# Fitting a minibinder to an LTXXQ motif protein

The target is an LTXXQ motif family protein from Burkholderiaceae, possibly just one domain of it. The binding site is mostly helical, with leucines, methionines and other nonpolar side chains lying among arginines, and a polar loop at one edge.

Target sequence: MTVATHDQVDTRISGLHTRLQITAAQEDLWQKVAQVMRDNAGTMDSLRQTRASHANSMSAVDDLKSYGQIADAHADGIRKLTSAFQALYDSMSDVQKKNADLIFQTDHHHSAKKG

The starting binder has 77 residues and three helices: SEGMTDEEIEADARRHGRALAERFKRIVARNPGKSPAEREQLLELMFLFFGVLNAGIISNPRHLELIRRYMFEEAEQ

Backbone model:
Amino acid sequence: MTVATHDQVDTRISGLHTRLQITAAQEDLWQKVAQVMRDNAGTMDSLRQTRASHANSMSAVDDLKSYGQIADAHADGIRKLTSAFQALYDSMSDVQKKNADLIFQTDHHHSAKKG
Amino acid sequence: SEGMTDEEIEADARRHGRALAERFKRIVARNPGKSPAEREQLLELMFLFFGVLNAGIISNPRHLELIRRYMFEEAEQ
Repeated sequence: MTVATHDQVDTRISGLHTRLQITAAQEDLWQKVAQVMRDNAGTMDSLRQTRASHANSMSAVDDLKSYGQIADAHADGIRKLTSAFQALYDSMSDVQKKNADLIFQTDHHHSAKKG
Repeated sequence: SEGMTDEEIEADARRHGRALAERFKRIVARNPGKSPAEREQLLELMFLFFGVLNAGIISNPRHLELIRRYMFEEAEQ
């Protein structure tokens, strides 16, 4: 993971800790979420760097496979994040849950009217 | 971000910033009565999650800052 990517992800993780009002009792659960976030960033950065290092030698099929690998890794990272976040979310107060829920609201899901 | 011209970064940042602001406006429309402080909190949280979910993909600090700037500007319109 590059220095710029590392610093950016850590800045965002720290901001989330504050704005989600993570308590001392939640700290272990938060650190598991934060570690998934760091691991995901490192995986994506590594794949992007590997793609860049082979840019002059990739066929069109190689290029498509590389994009597919990146998309798959991103989706897998979100699934791992969801699993870790579920545990943290279950520990959250009603106020914390409402705050988190606003971020992920969509017209279809939160309207419950199947729009 | 890597290998993009300044023009390409600018265009991509406007696209992401607008998309985030449009999502923000939909959330506010579904949750009327949000104070200015609550709206700013929502914007900050949305940007923070965007940054974390796209870390390693959008890694250039200037690119991320432009996305944030356009998001906040578009959200105020």

All the structures and binding effects described here come from computation, with nothing measured. Each mutant carries several replacements in the binder and is compared with the parent, the best design up to that point.

## The loop after helix 2 and the contacts beyond it

Together, R23V, A55F, I57P and L64M are predicted to leave the binder's hold much looser than the parent's. No reliable pose emerges, so we can only reason from the old contacts. Binder R23 hydrogen-bonds to the backbone of target I103 and Q105, which a valine side chain cannot do. In the binder's loop, A55 sits against target V9 and A41, and I57 against M44 and H74. A bulky ring and a rigid proline could both disturb that fit.

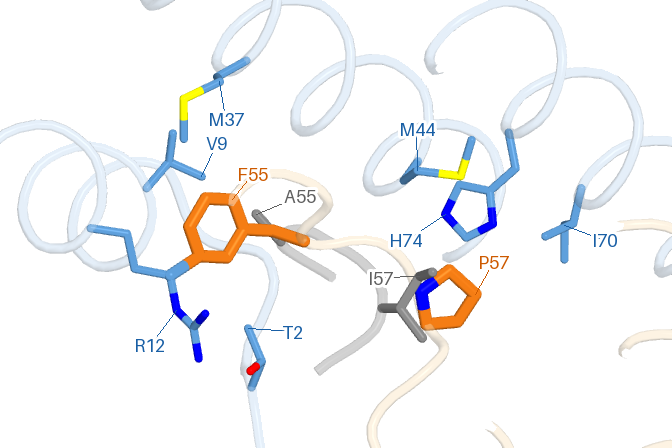
A55F and I57P near target V9, M37, M44 and H74, with old side chains in gray, new ones in orange and target residues in blue. Each close-up shows one of several predicted models, with close polar atoms joined by dashes; the text counts only contacts that most of the models share.

The combination of K34E, L48S, A55L and L64V badly hurts predicted binding. The complex cannot be modelled with confidence. In the parent, L48 on helix 2 lies across target R12, G15, L16 and R19. Serine may be too small to cover that patch, though position 55 also grows and position 64 loses reach toward target Q8.

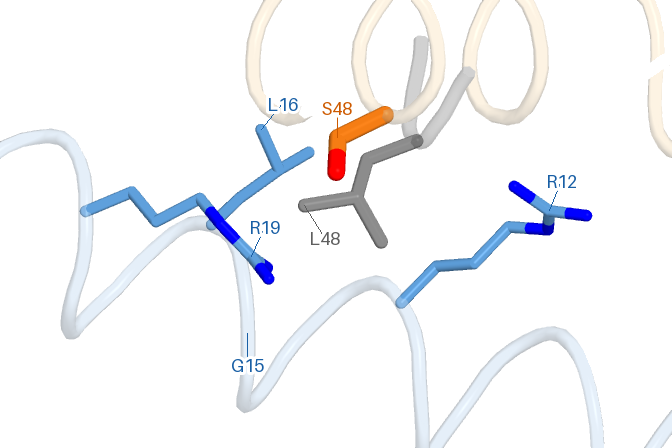
L48S beside target R12, G15, L16 and R19.

A mutant with R30Y, K34E, F49M and A55Y is expected to bind far more weakly than the parent. Its placement is uncertain. It gives up the binder's F49 ring, which rests on the nonpolar target residues L16, L20, I103 and F104, and R30, which hydrogen-bonds to the backbone of target T106. Either loss could matter, as could crowding from tyrosine at 55.

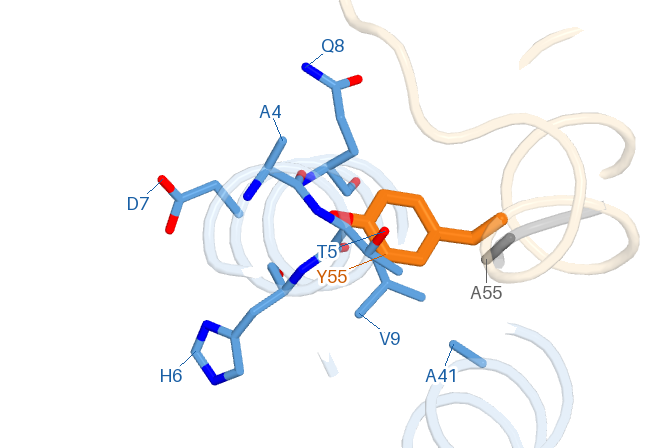
A55Y, overlaid on the parent's pose, near target T5, Q8, V9 and A41.

R30N with G56K should bind much less tightly, according to the prediction. No dependable pose is found. The backbone of binder G56 hydrogen-bonds to target R48, and lysine may restrict the loop's shape while adding positive charge near that arginine. Asparagine at 30 may also be too short to reach target T106.

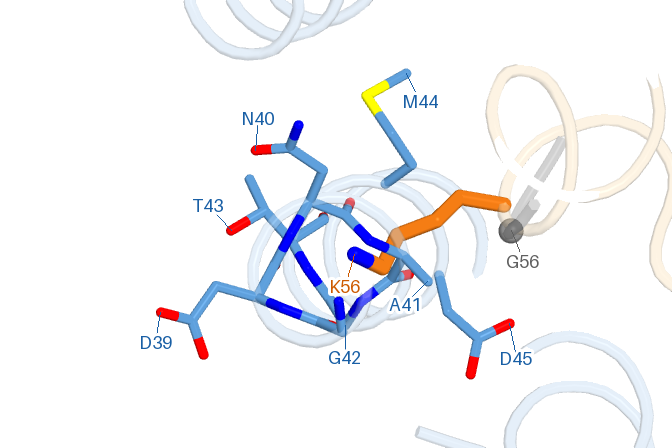
G56K, overlaid on the parent's pose, near target A41, M44 and D45.

## The face of helix 2

L45R and L48Q leave the modelled grip far looser. The binder has no well-defined position. Its L45 normally nestles against target R19, L20 and I103, so arginine would bring a charge to a largely greasy spot beside another arginine. Glutamine at 48 changes the next helical turn too, and the two effects cannot be separated.

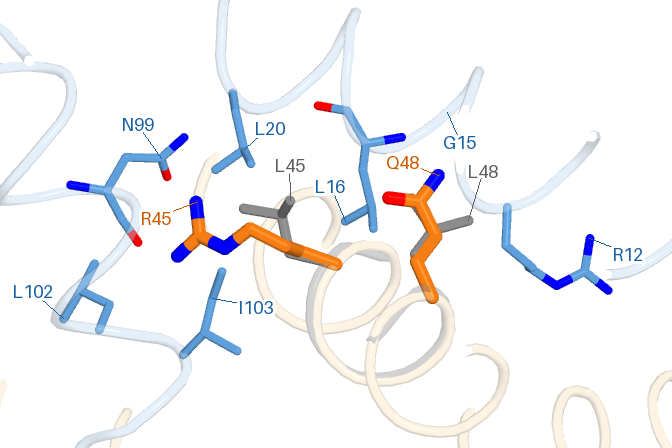
L45R and L48Q, overlaid on the parent's pose, near target R12, L16, L20 and I103.

The R26G and L53G pair is computed to do severe harm to binding. Neither glycine can be placed confidently against the target. The parent's R26 forms a salt bridge with target D107, while L53 makes a backbone hydrogen bond with target H74. Both positions are helical, and glycine's flexibility may weaken the helices themselves.

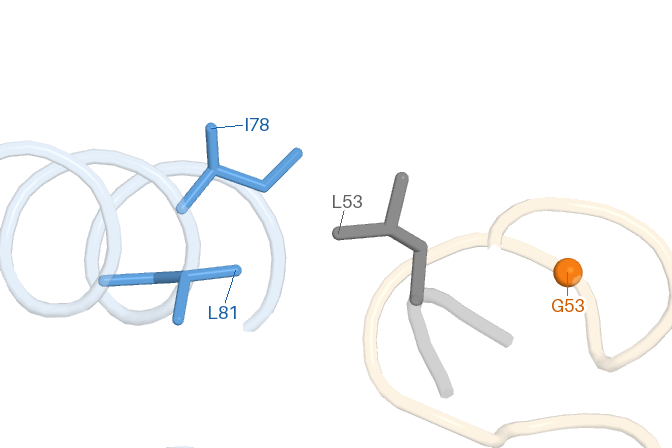
L53G, overlaid on the parent's pose, near target I78 and L81.

The mutant carrying E2G, R30W, E44S and F47E will presumably bind far more weakly, going by the model. It yields no trustworthy complex. Binder E2 only grazes target R48, but the others have more to lose: R30 bonds to target T106, E44 leans on R19, and F47 covers R12. No single replacement can take the blame.

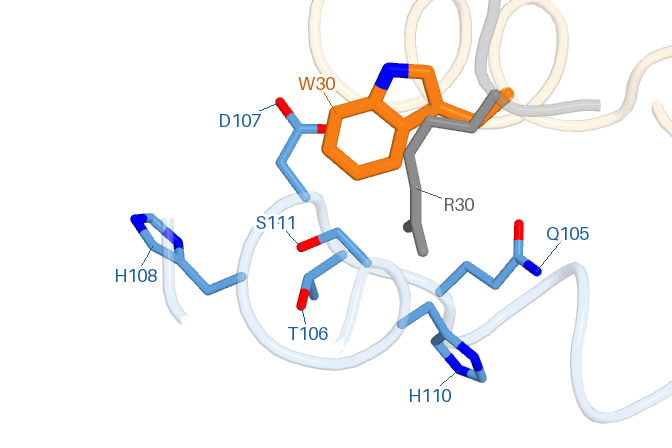
R30W, overlaid on the parent's pose, near target Q105, T106, D107 and H110.

With F47T and L64I, the binder is expected to hold the target much less tightly. The pose is again unresolved. Threonine lacks the broad ring that binder F47 lays against target R12, and isoleucine reshapes the helix 3 contact with target Q8. Both new side chains branch close to the backbone, which tends to suit helices less well.

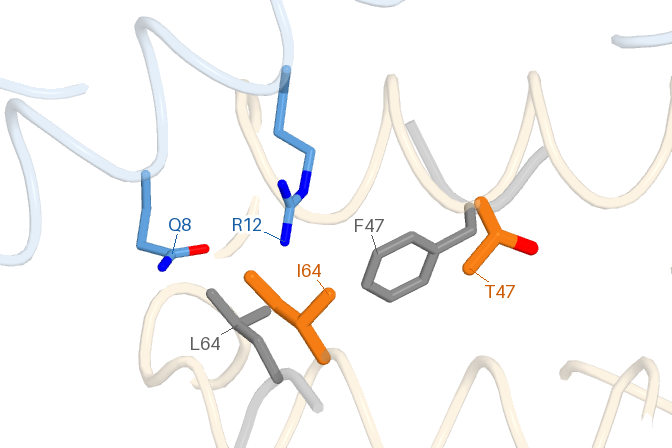
F47T and L64I, overlaid on the parent's pose, beside target Q8 and R12.

I27T and L48D make the predicted hold tighter than the parent's. Binder D48 keeps leucine's contact with target G15 and L16 and forms salt bridges with R12 and R19. Binder E44 now pairs with R19 as well, although R23 loses its bond to target Q105. On helix 1, T27 touches target L102 just as isoleucine did.

A negative charge between two arginines is the likeliest explanation, and it is something serine and glutamine could not supply. Still, neither replacement is tested alone. Both carry forward into the new parent.

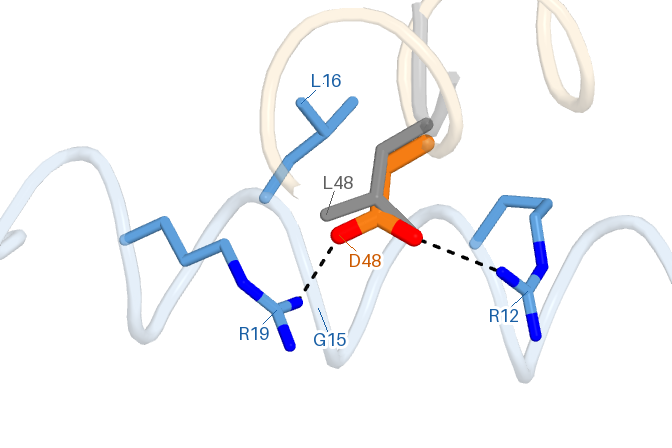
L48D among target R12, G15, L16 and R19.

## Around target R19 and L102

R30A with L45P deals a heavy blow to predicted binding. No convincing arrangement of the two proteins appears. Alanine removes the side chain that reaches target T106. Proline probably distorts helix 2, since it cannot donate a backbone hydrogen bond, just where L45 meets target R19, L20 and I103.

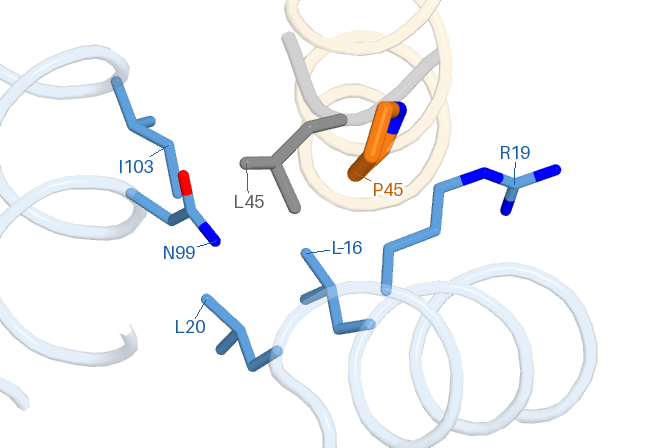
L45P, overlaid on the parent's pose, near target L16, R19, L20 and I103.

The Q41N and Y70R mutant is expected to show stronger binding than the parent. Binder Q41 by now scarcely reaches target R19, whereas the shorter asparagine settles against it. The backbone of binder G51 also gains a hydrogen bond with target Q8. Position 70 on helix 3 has no lasting target contact before or after, so any contribution is probably indirect. This mutant becomes the parent.

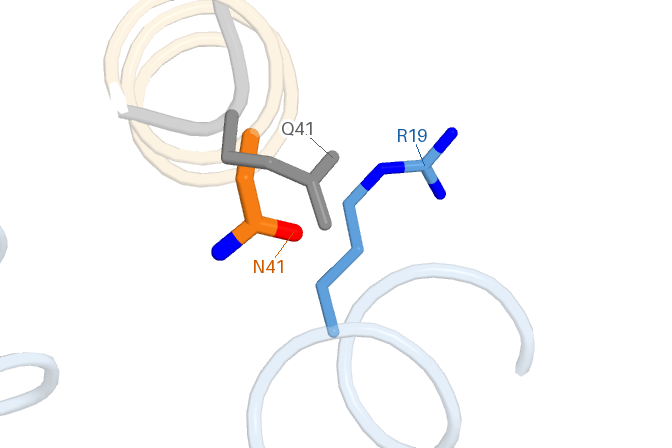
Q41N beside target R19.

K34L plus R39K should, by the computation, bind much less tightly. There is no credible pose to inspect. In the parent, loop residue K34 only brushes target L102, and R39 on helix 2 makes no stable contact. These contacts do not explain so large a drop.

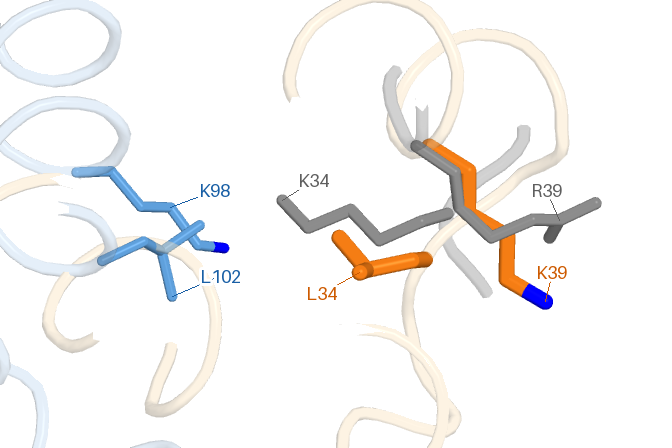
K34L and R39K, overlaid on the parent's pose, with target K98 and L102.

H16Q, E22R, F24Y and K34L together tighten the modelled hold. Binder L34 now rests on target L102, a natural nonpolar pairing. Binder E38 gains a salt bridge with target K98 and T27 reaches Q105, while the bond from G51 to target Q8 disappears. The three helix 1 replacements make no consistent target contact. Because K34L also appears in the previous mutant, its value seems to depend on its company. All four are kept in the new parent.

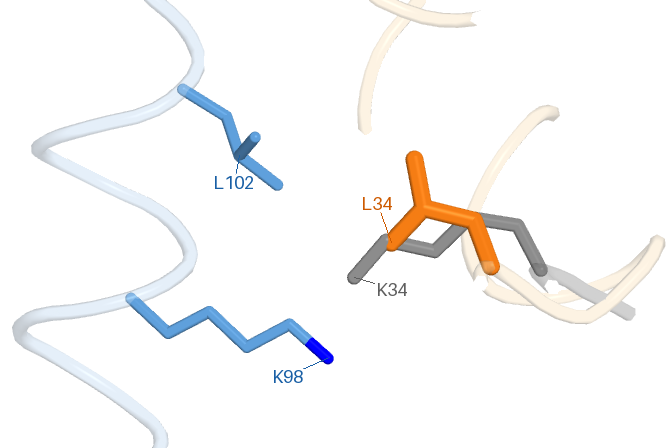
K34L near target K98 and L102.

## Helix 2 and its flanking loops

The change to D48E and G51D greatly hurts computed binding. The longer glutamate at 48 forms its salt bridge with target R19, where the parent's aspartate pairs with R12. Binder D51 takes over R12 and touches Q8. Elsewhere, nonpolar contacts with target I103 and L20 appear, but binder E38 loses target K98 and A55 loses V9. The extra bulk may reseat the helix, and more acid near these arginines is evidently no guarantee of a better prediction.

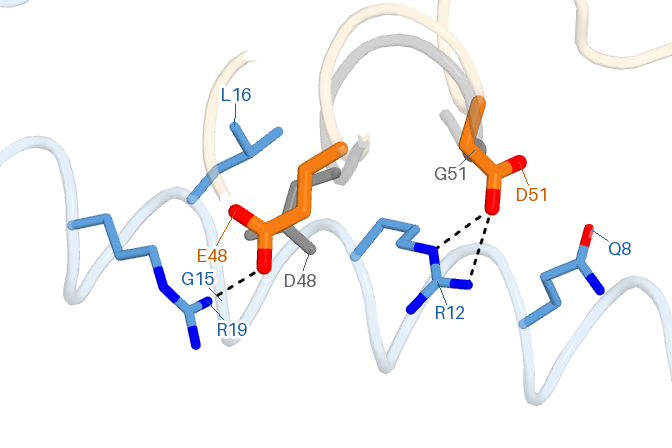
D48E and G51D near target Q8, R12, L16 and R19.

The N31S and S59G mutant is predicted to bind on par with the parent. Serine at 31 gives up a hydrogen bond to target Q105 and most of the contact with L102, while glycine at 59 barely reaches target R48. Other contacts trade places: binder V52 picks up target I13 and L16 as F49 lets go of L16. Gains and losses may cancel, and the parent stays.

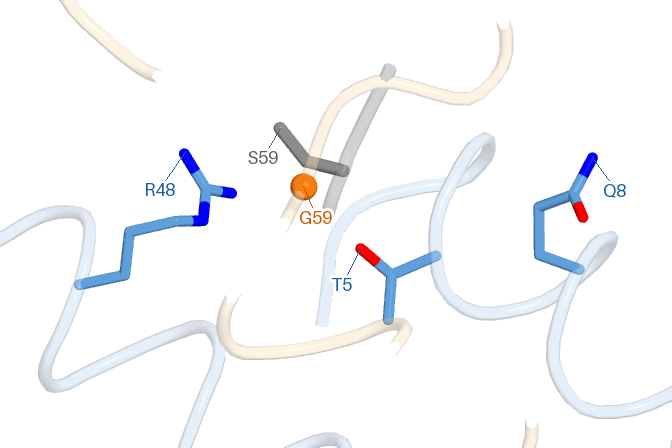
S59G near target T5, Q8 and R48.

A mutant combining R23Q, N31V, N41Y and A55V is expected to bind far less tightly. Locally, much looks fine. Binder Q23 keeps the backbone bond to target I103, Y41 adds a bond to Q21, and V55 touches both V9 and A41, though V31 cannot bond to Q105. But the whole binder shifts, pulling its L34 and L42 off target L102 and its E38 away from K98. The larger side chains at 41 and 55 may be responsible.

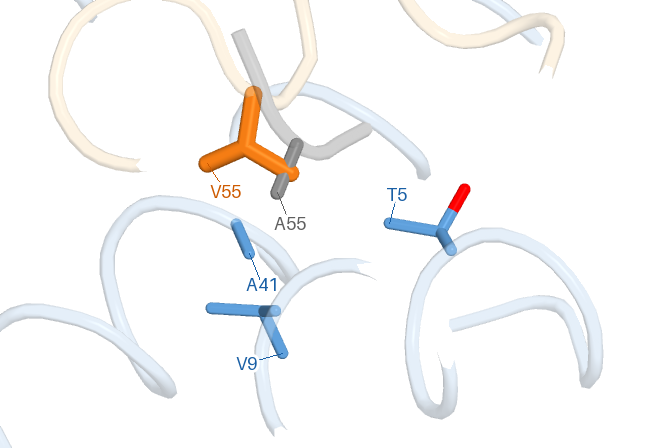
A55V near target T5, V9 and A41.

L45I and S59Q leave the predicted hold much looser. Isoleucine keeps target R19 and I103 but misses L20 and N99, suggesting that leucine's shape matters here. Binder Q59 makes new hydrogen bonds with target Q8 and D45, yet target R48 loses both its salt bridge with binder E2 and its bond to the G56 backbone. Either change could account for the decline.

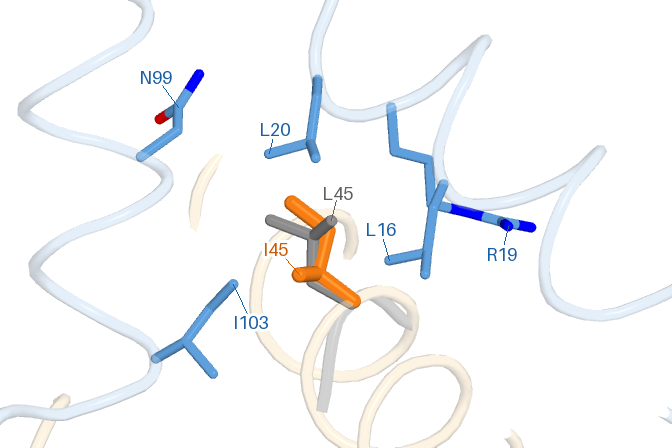
L45I near target L16, R19, L20, N99 and I103.

The L53E and I57L pair is about neutral for predicted binding. Position 53 only skims target H74 and L81 with either side chain, which may be why a charge is tolerated. Leucine at 57 lies on target M44 as isoleucine did. Binder F49 loses touch with target L16, and the parent is retained.

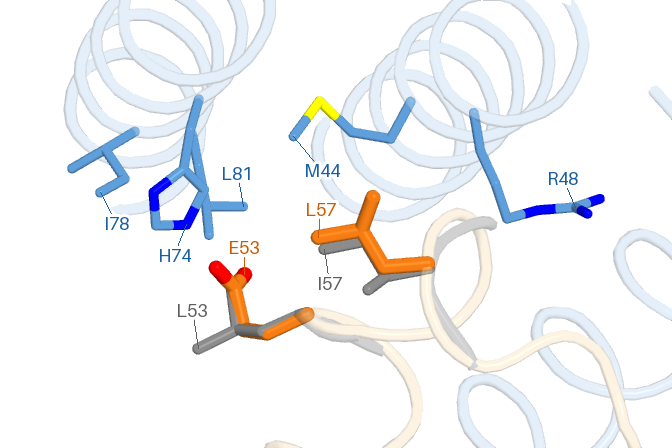
L53E and I57L near target M44, R48, H74 and L81.

## The interface as a whole

The best design carries H16Q, E22R, F24Y, I27T, K34L, Q41N, L48D and Y70R. It is predicted to bind far better than the starting design, with a confidently modelled interface.

Its sequence is: SEGMTDEEIEADARRQGRALARRYKRTVARNPGLSPAERENLLELMFDFFGVLNAGIISNPRHLELIRRRMFEEAEQ

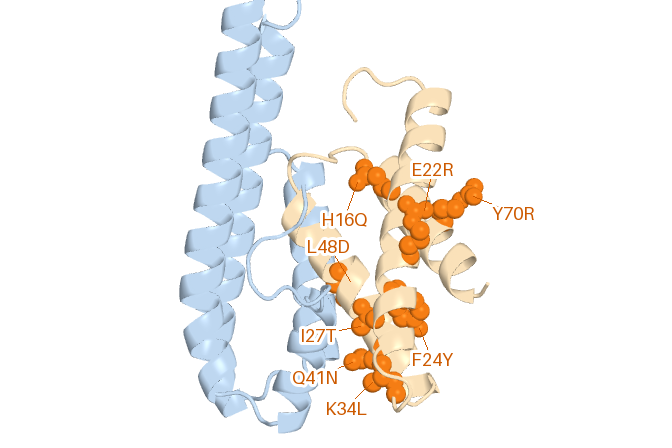
The final complex, with the target in pale blue, the binder in pale orange and side chains that differ from the start as orange spheres.

The predictions favor a binder whose helix 2 combines nonpolar packing with well-placed acids, although no replacement is tested alone. Leucine at 45 and phenylalanine at 49 cover the target's patch of L16, L20, I103 and F104, with V52 on target M37. Aspartate at 48 and glutamate at 44 answer target R12 and R19, supported by F47 and N41.

At one edge, binder T27, N31, L34 and L42 gather around target L102, E38 pairs with K98, and R23 and R30 bond to the target's backbone. At the other, the models favor a compact loop with A55 and G56, and isoleucine or leucine at 57 against target M44. Binder positions 31, 53 and 59 allow some variation.

The changes to avoid are those found only in mutants with much weaker predicted binding: anything larger than alanine at 55, replacements of R30, L45 or F47, new glycines or prolines in the helices, and a longer acid at 48 combined with another at 51.